# An antibody against an Ig-like domain of MuSK

A loop phenylalanine, with a leucine beside it and a threonine close by, marks this site on an Ig-like domain of rat muscle, skeletal receptor tyrosine protein kinase (MuSK). The binder is an antibody Fv.

Target sequence: PVITTPLETVDALVEEVATFMCAVESYPQPEISWTRNKILIKLFDTRYSIRENGQLLTILSVEDSDDGIYCCTANNGVGGAVESCGALQ

Starting design: VH: QVQLQQSGPRLVRPSQTLSLTCAISGDSISTRGQVWSWIRQSPSRGLEWLGRTIYRRRFHNDYAVSVKSRITVNPDTSRNQFTLQLNSVTPEDTALYYCARDEELDDSRFLDYWGQGTLVTVSS VL: QSALTQPASVSGSPGQSITISCTGTSSGVGKLESVSWYQQHPDKAPKVLLYDVSKRPSGVSSRFSGSKSGNTASLTISGLQAEDQADYHCSSINVNSEFVFGGGTKLTVL

The two are predicted to dock like this:
């Protein structure tokens, strides 16, 4: 897979929404996962909304504790996994 | 004890807007991190999740891809209720509609309390 | 088309054990994540029986148990009773954080 839109640093204020986009071109369709500071963000976690087949991560209400490095990883099982990271400030 | 009470019209004409209300007792729609969902059930498609509203300091809505162009979920904290609006309905939207509490517990998500259901028929 | 496959029907006699399967796909929207099971009697809303594959909410009989192996989750009902006659639905969370449901299984108690 190929990440066509690398993550960028996102500036956000407390209580606002923050969004990361990880656009991926892949055949077969990739599995995309997200981490914050190397800890997996789970699909059931209501602090986040993950949409667009995993490509869009939204932090629903930013808190000071949401600071960190966010990474998306795309893997289609054929090539090596690819990763892109950005910071939330 | 949490209870979800539904209301709304049962017959809607094609191209109109379906509108249903889910009133909550025994819990608050604005509990931080709490999620409230709409689901429908039809013979041809079974149970189908439609959308949710999530409260974290303000309300955020997620909608199923299949209906996202036509759906709106509206929370109302003053009445402790949330509504479903589905625009431009067709006979394919005929279904039994449910609201449900969408619970996060033990690293999982599930629908622990459901409304009584409202059968909506879309017919001319 | 359902992302999760369940048998259309199963049957059993009182006192027996029965198992209802729920098979997802190996990847994509049908991959099993956060599996839950719902019981639905005629003209009633679904009621959650199990969450996180095998955990029972308060008030659910220990006769209901769950497991998952690979891409198949299973609901087992032991000591089958007449009131267990109902429809049973499995669900999972897909890659868009949406609930997806199996097509449902009608259990008949003979």
């Amino acid at each position: 897979p190929v990440i066509t839109t690398p993550l960028e640093t996102v500036d956000a204020l407390v209580e606002e929404v923050a969004t990361f986009m990880c656009a991926v071109e892949s055949y077969p369709q990739p599995e995309i996962s997200w981490t914050r500071n190397k800890i997996l963000i789970k699909l059931f976690d209501t602090r986040y909304s993950i949409r667009e087949n995993g490509q869009l991560l939204t932090i629903l209400s930013v808190e000071d504790s949401d600071d960190g490095i966010y990474c998306c990883t795309a893997n289609n099982g054929v090539g090596g996994a690819v990763e892109s990271c950005g910071a939330l400030q | 004890q949490v209870q979800l009470q539904q209301s709304g019209p049962r017959l809607v004409r094609p191209s109109q807007t379906l509108s249903l209300t889910c009133a909550i007792s025994g819990d608050s729609i604005s509990t931080r991190g709490q999620v409230w969902s709409w689901i429908r059930q039809s013979p041809s498609r079974g149970l189908e999740w439609l959308g949710r509203t999530i409260y974290r300091r303000r309300f955020h809505n997620d909608y199923a891809v299949s209906v996202k162009s036509r759906i709106t979920v509206n929370p109302d904290t003053s009445r402790n209720q949330f509504t479903l609006q589905l625009n431009s309905v067709t006979p394919e939207d005929t279904a039994l509609y449910y609201c449900a509490r969408d619970e996060e517990l033990d690293d999982s998500r599930f629908l622990d309390y459901w409304g009584q259901g409202t059968l909506v028929t879309v017919s001319s | 088309q359902s992302a999760l496959t369940q048998p259309a029907s199963v049957s059993g006699s009182p006192g027996q054990s029965i198992t209802i399967s729920c098979t997802g796909t190996s990847s994509g929207v049908g991959k099993l994540e956060s599996v839950s099971w719902y019981q639905q009697h005629p003209d009633k809303a679904p009621k959650v029986l199990l969450y996180d594959v095998s955990k029972r909410p308060s008030g659910v009989s220990s006769r209901f148990s769950g497991s998952k192996s690979g891409n198949t989750a299973s609901l087992t009902i032991s000591g089958l009773q007449a009131e267990d006659q109902a429809d049973y639905h499995c669900s999972s969370i897909n890659v868009n954080s949406e609930f997806v449901f199996g097509g449902g299984t009608k259990l008949t108690v003979l």

Every structure and binding outcome here comes from computation, not measurement. Binder residues are labelled HC (heavy chain) or LC (light chain), and unlabelled residues are the target's. Numbering is sequential along each chain. Each step modifies the working design, the best so far.

## The heavy-chain rim and the central loop

Problem 1. HC Arg57, in CDR-H2, lies against Glu15 and forms a salt bridge with it. What does HC R57Y do?

Solution. It is predicted to be tolerated, without gain, so the working design stands. The tyrosine touches Glu15 and Ser61, suggesting that the salt bridge is dispensable.

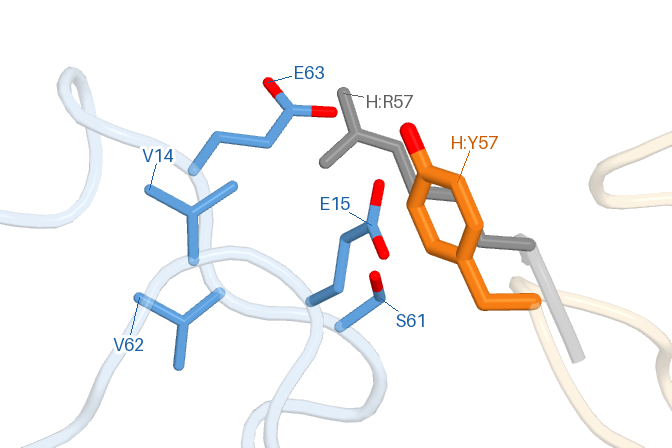
HC R57Y near Glu15 and Ser61, with the old side chain gray, the new one orange and the target's residues blue. Throughout, dashed lines are the polar contacts of just the one model drawn; the text counts only contacts that most of the models share.

Problem 2. HC Arg58 only grazes Val17. How does HC R58Y fare?

Solution. It scores level with the working design and is not kept. The ring merely brushes Glu15 and Glu16, probably exchanging one marginal contact for another.

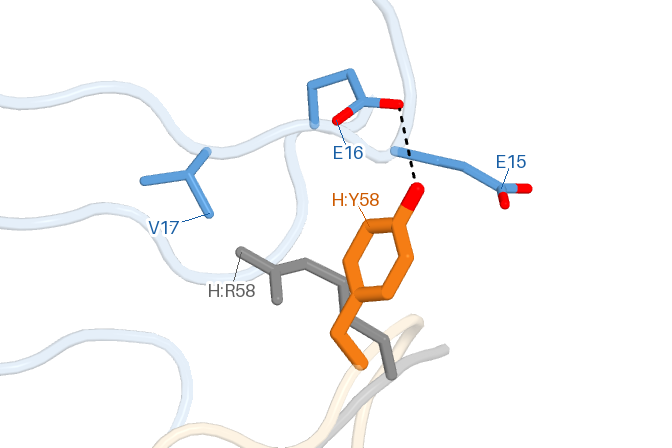
HC R58Y beside Glu15, Glu16 and Val17.

Problem 3. LC Ser97, in CDR-L3, hydrogen-bonds to the Leu43 backbone. What follows from LC S97R?

Solution. The modelled interaction gets weaker. Yet arginine bonds to the backbones of Leu43, Asp45 and Tyr48 and rests against Leu43 and Phe44. These contacts do not explain the loss, though confining a large charged group may be costly.

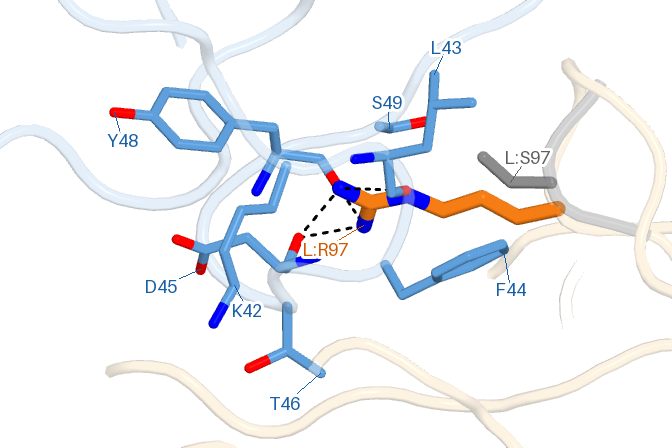
LC S97R with Leu43, Phe44, Asp45 and Tyr48.

Problem 4. HC Arg109, in CDR-H3, rests on Phe44 and Thr46, while LC Ser97 bonds to Leu43. What happens with HC R109S plus LC S97G?

Solution. The pair is predicted to be damaging. HC Ser109 retains only Phe44, the glycine loses the hydrogen bond, and HC Glu104 lets go of Thr46. Either substitution could be responsible.

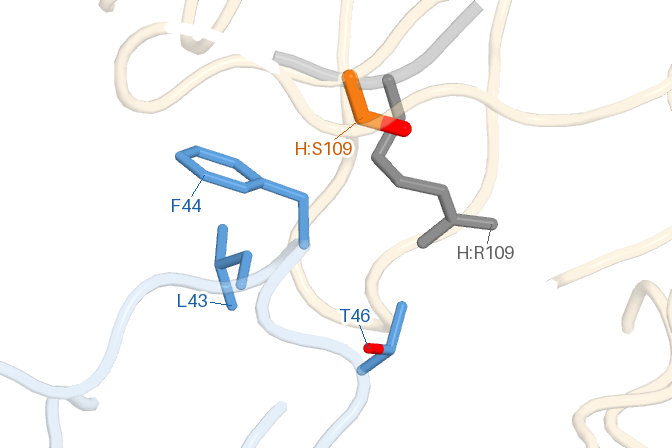
HC R109S with Leu43, Phe44 and Thr46.

## Around Leu60 and the acidic edge

Problem 5. HC Arg56, in CDR-H2, hydrogen-bonds to Thr46 and lies along Thr46, Arg47 and Leu60. What does the charge reversal HC R56D bring?

Solution. Predicted binding is about unchanged, and arginine stays. The aspartate touches Ser61 instead, and HC Arg57 gains a hydrogen bond there, which may compensate.

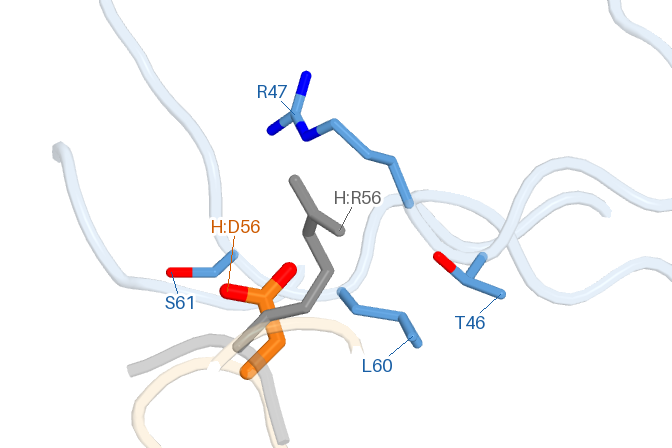
HC R56D among Thr46, Arg47, Leu60 and Ser61.

Problem 6. HC R57W replaces the arginine paired with Glu15. How does it compare?

Solution. It scores about the same and is set aside. Tryptophan still contacts Glu15, again implying that the charge is unnecessary.

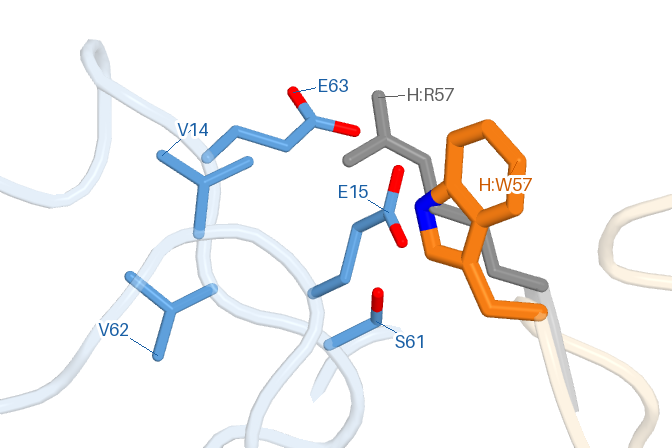
HC R57W near Glu15 and Ser61.

Problem 7. HC Arg32, in CDR-H1, forms a salt bridge with Glu63. What is the effect of HC R32K?

Solution. The substitution is predicted to be neutral and is not adopted. Lysine preserves the bridge, so either positive side chain seems to serve.

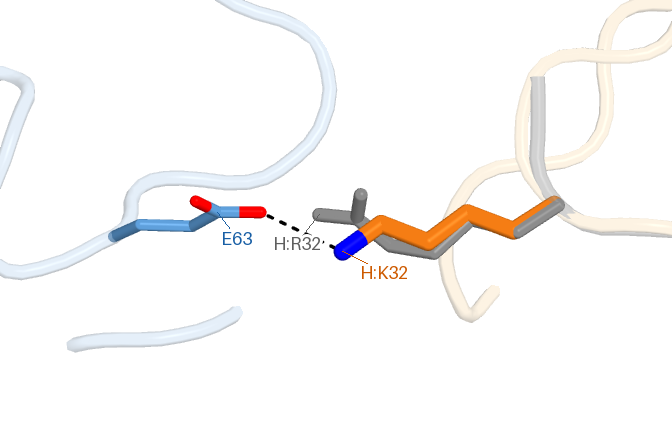
HC R32K facing Glu63.

Problem 8. HC His60, in CDR-H2, sits against Leu60. What does HC H60D do?

Solution. The variant is predicted to bind far worse. No reliable pose emerges, so its contacts are unknown. A short, charged carboxylate plausibly makes a poor neighbour for leucine.

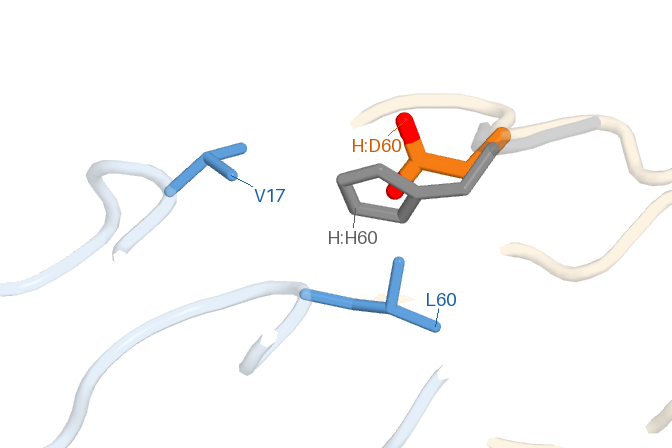
HC H60D with Val17 and Leu60.

Problem 9. HC His60 contacts Leu60, and LC Glu33, in CDR-L1, skims Leu43. How do HC H60K and LC E33V fare together?

Solution. They score below the working design. Lysine keeps the Leu60 contact and valine meets Phe44, but HC Glu104 loses its hydrogen bonds to Thr46. That loss may matter, though neither substitution is isolated.

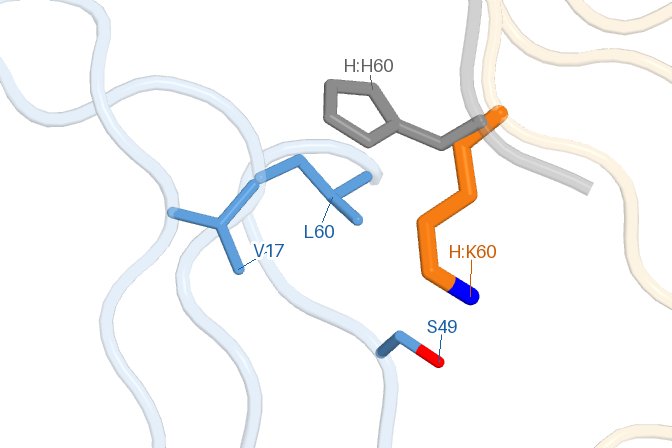
HC H60K with Val17, Ser49 and Leu60.

Problem 10. HC R57A trims the arginine that bridges to Glu15 down to a methyl group. What results?

Solution. This variant is predicted to bind more tightly and becomes the working design. Alanine touches Glu15 without the bridge, so contacts alone do not explain the gain. Since tyrosine and tryptophan were neutral, small size may matter more than charge removal.

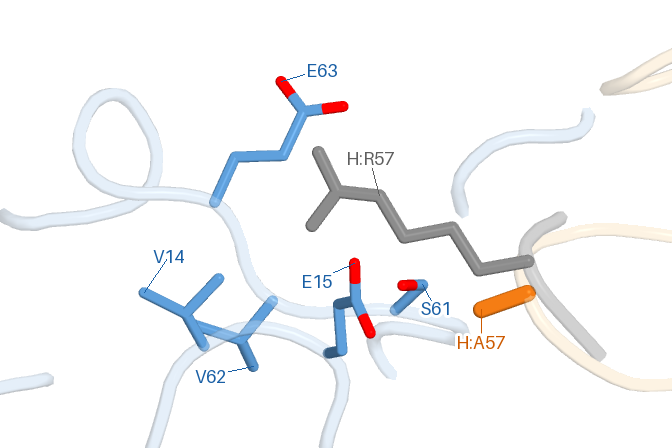
HC R57A near Glu15 and Ser61.

Problem 11. HC Ile54, in CDR-H2, leans on Leu60, and LC Ser97 bonds to the Leu43 backbone. What comes of HC I54L with LC S97D?

Solution. The combination is predicted to bind more weakly. Leucine adds contact with Thr46, but aspartate loses the Leu43 bond, and HC Glu104 its bonds to Thr46. The lost bonds are a plausible cause, although the substitutions cannot be judged separately.

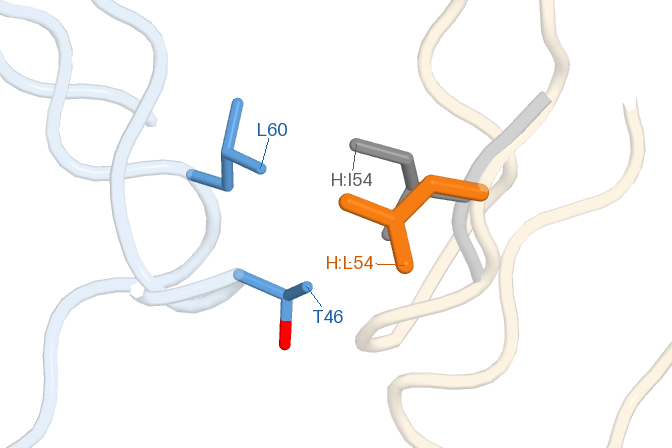
HC I54L with Thr46 and Leu60.

Problem 12. HC H60F exchanges the histidine against Leu60 for another ring. Which way does the prediction go?

Solution. The modelled interaction gets weaker. Phenylalanine reaches both Val17 and Leu60, while HC Arg56 loses a hydrogen bond to Thr46. Histidine's compact, polar ring may fit better than any replacement tried.

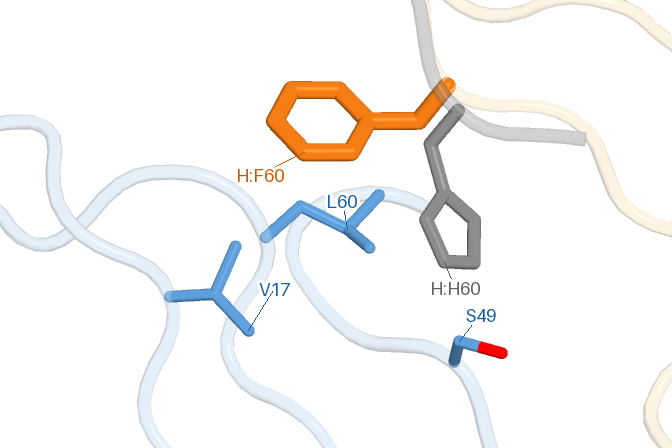
HC H60F with Val17, Ser49 and Leu60.

## The light-chain flank and Phe44

Problem 13. LC Gly30, in CDR-L1, has no lasting contact with the target. What does LC G30R do?

Solution. It is predicted to be advantageous and is carried forward. Arginine makes no consistent contact either, but HC Ile54 now touches Thr46 and framework HC Asp62 forms a salt bridge with Arg51. The benefit may be indirect.

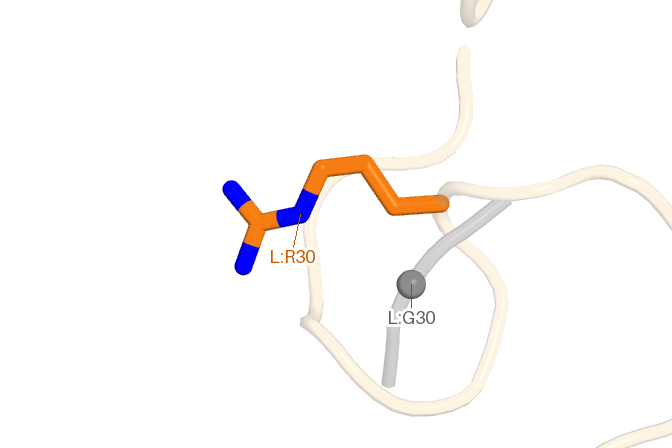
LC G30R, with the old binder laid onto the new pose and no target residue close enough to draw.

Problem 14. HC Asp107, in CDR-H3, lies against Phe44, and LC Ile93, in CDR-L3, against Leu43. How does HC D107H plus LC I93L compare?

Solution. The pair scores above the working design, and both are kept. Each retains its partner, LC Arg30 gains a salt bridge with Glu31, and HC Glu104 settles against Thr46, though LC Asn96 loses a bond to Asn53. Histidine may suit the aromatic ring, or leucine may fit better, but the credit cannot be divided.

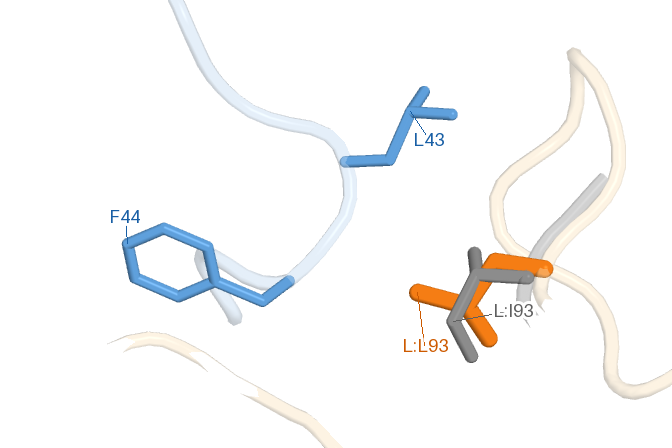
LC I93L beside Leu43 and Phe44.

## Heavy-chain arginines near Thr46 and Glu15

Problem 15. HC Arg56 now bonds to the side chain and backbone of Thr46 and touches Arg47 and Leu60. What follows from HC R56N?

Solution. The variant is predicted to bind worse. Asparagine scarcely reaches Arg47, Leu60 and Ser61, and HC Ile54 leaves Thr46. Shortness alone cannot explain this, since aspartate was tolerated earlier, perhaps with help from the HC Arg57 then present.

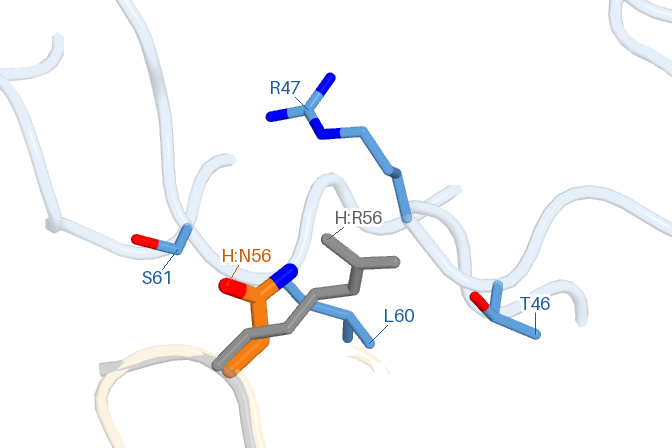
HC R56N among Thr46, Arg47, Leu60 and Ser61.

Problem 16. HC Arg58 now hydrogen-bonds to the Glu15 backbone. What does HC R58K change?

Solution. It is predicted to be tolerated, with no gain, and is not kept. Lysine loses the bond and only brushes Val17, suggesting that the bond contributes little.

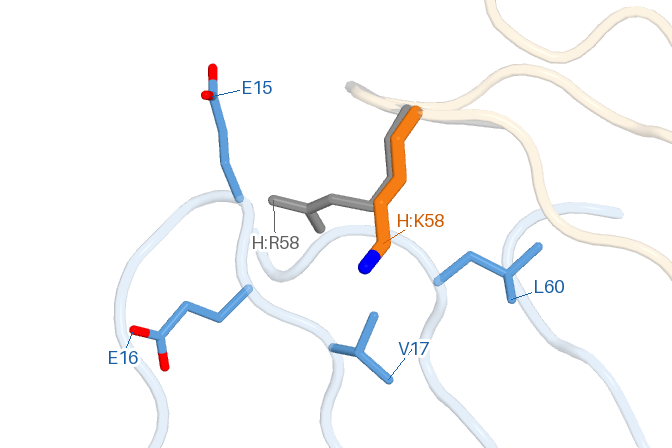
HC R58K near Glu15 and Val17.

Problem 17. HC Arg109 spans Phe44 and Thr46. How does HC R109M fare?

Solution. It scores far below the working design. Methionine keeps only Phe44, HC Ile54 leaves Thr46, HC Glu104 loses its bond to the Thr46 backbone, and HC Asp62 its bridge to Arg51. Arginine may position HC Glu104, which would also fit the serine variant in step 4.

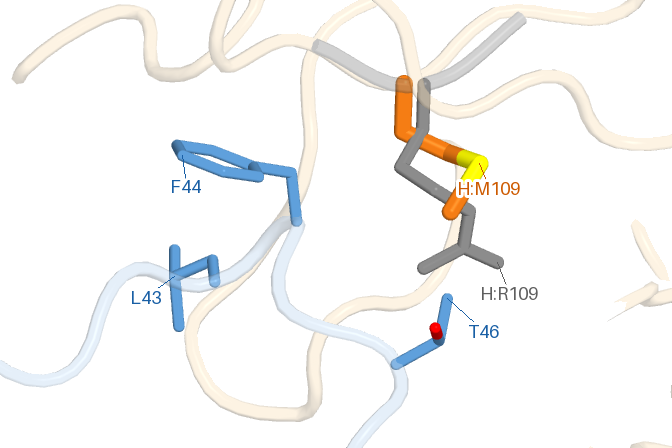
HC R109M with Leu43, Phe44 and Thr46.

## The whole interface

The best design combines HC R57A, HC D107H, LC G30R and LC I93L. It is predicted to bind far better than the start, with a confidently modelled interface.

Final design: VH: QVQLQQSGPRLVRPSQTLSLTCAISGDSISTRGQVWSWIRQSPSRGLEWLGRTIYRARFHNDYAVSVKSRITVNPDTSRNQFTLQLNSVTPEDTALYYCARDEELDHSRFLDYWGQGTLVTVSS VL: QSALTQPASVSGSPGQSITISCTGTSSGVRKLESVSWYQQHPDKAPKVLLYDVSKRPSGVSSRFSGSKSGNTASLTISGLQAEDQADYHCSSLNVNSEFVFGGGTKLTVL

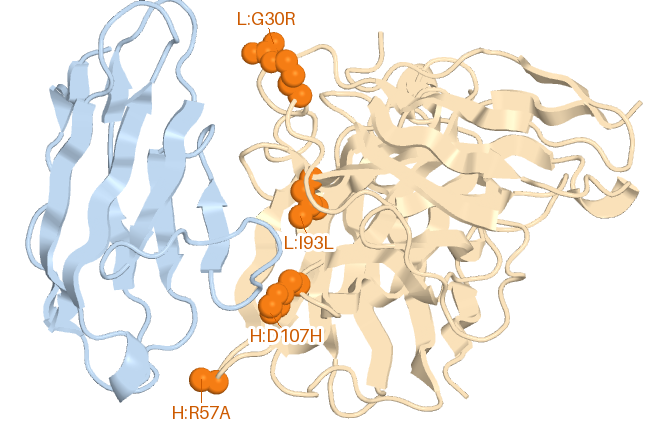
The final complex, with the target pale blue, the binder pale orange and side chains that differ from the start as orange spheres.

The predictions favor covering Phe44 and Thr46 with HC Arg109 while preserving the hydrogen bonds of HC Glu104 and, in the final setting, HC Arg56. They prefer histidine at HC 60 against Leu60, and serine at LC 97 against the Leu43 backbone. HC Asp62 and LC Glu98 supply acidic partners for Arg51, though neither was varied.

Around this core, they favor alanine at HC 57, arginine at LC 30 near Glu31, and HC His107 together with LC Leu93. HC 32 and HC 58 accept the replacements tried. The predictions argue most strongly against aspartate at HC 60 and methionine at HC 109, and against assuming that a larger side chain with more contacts will help.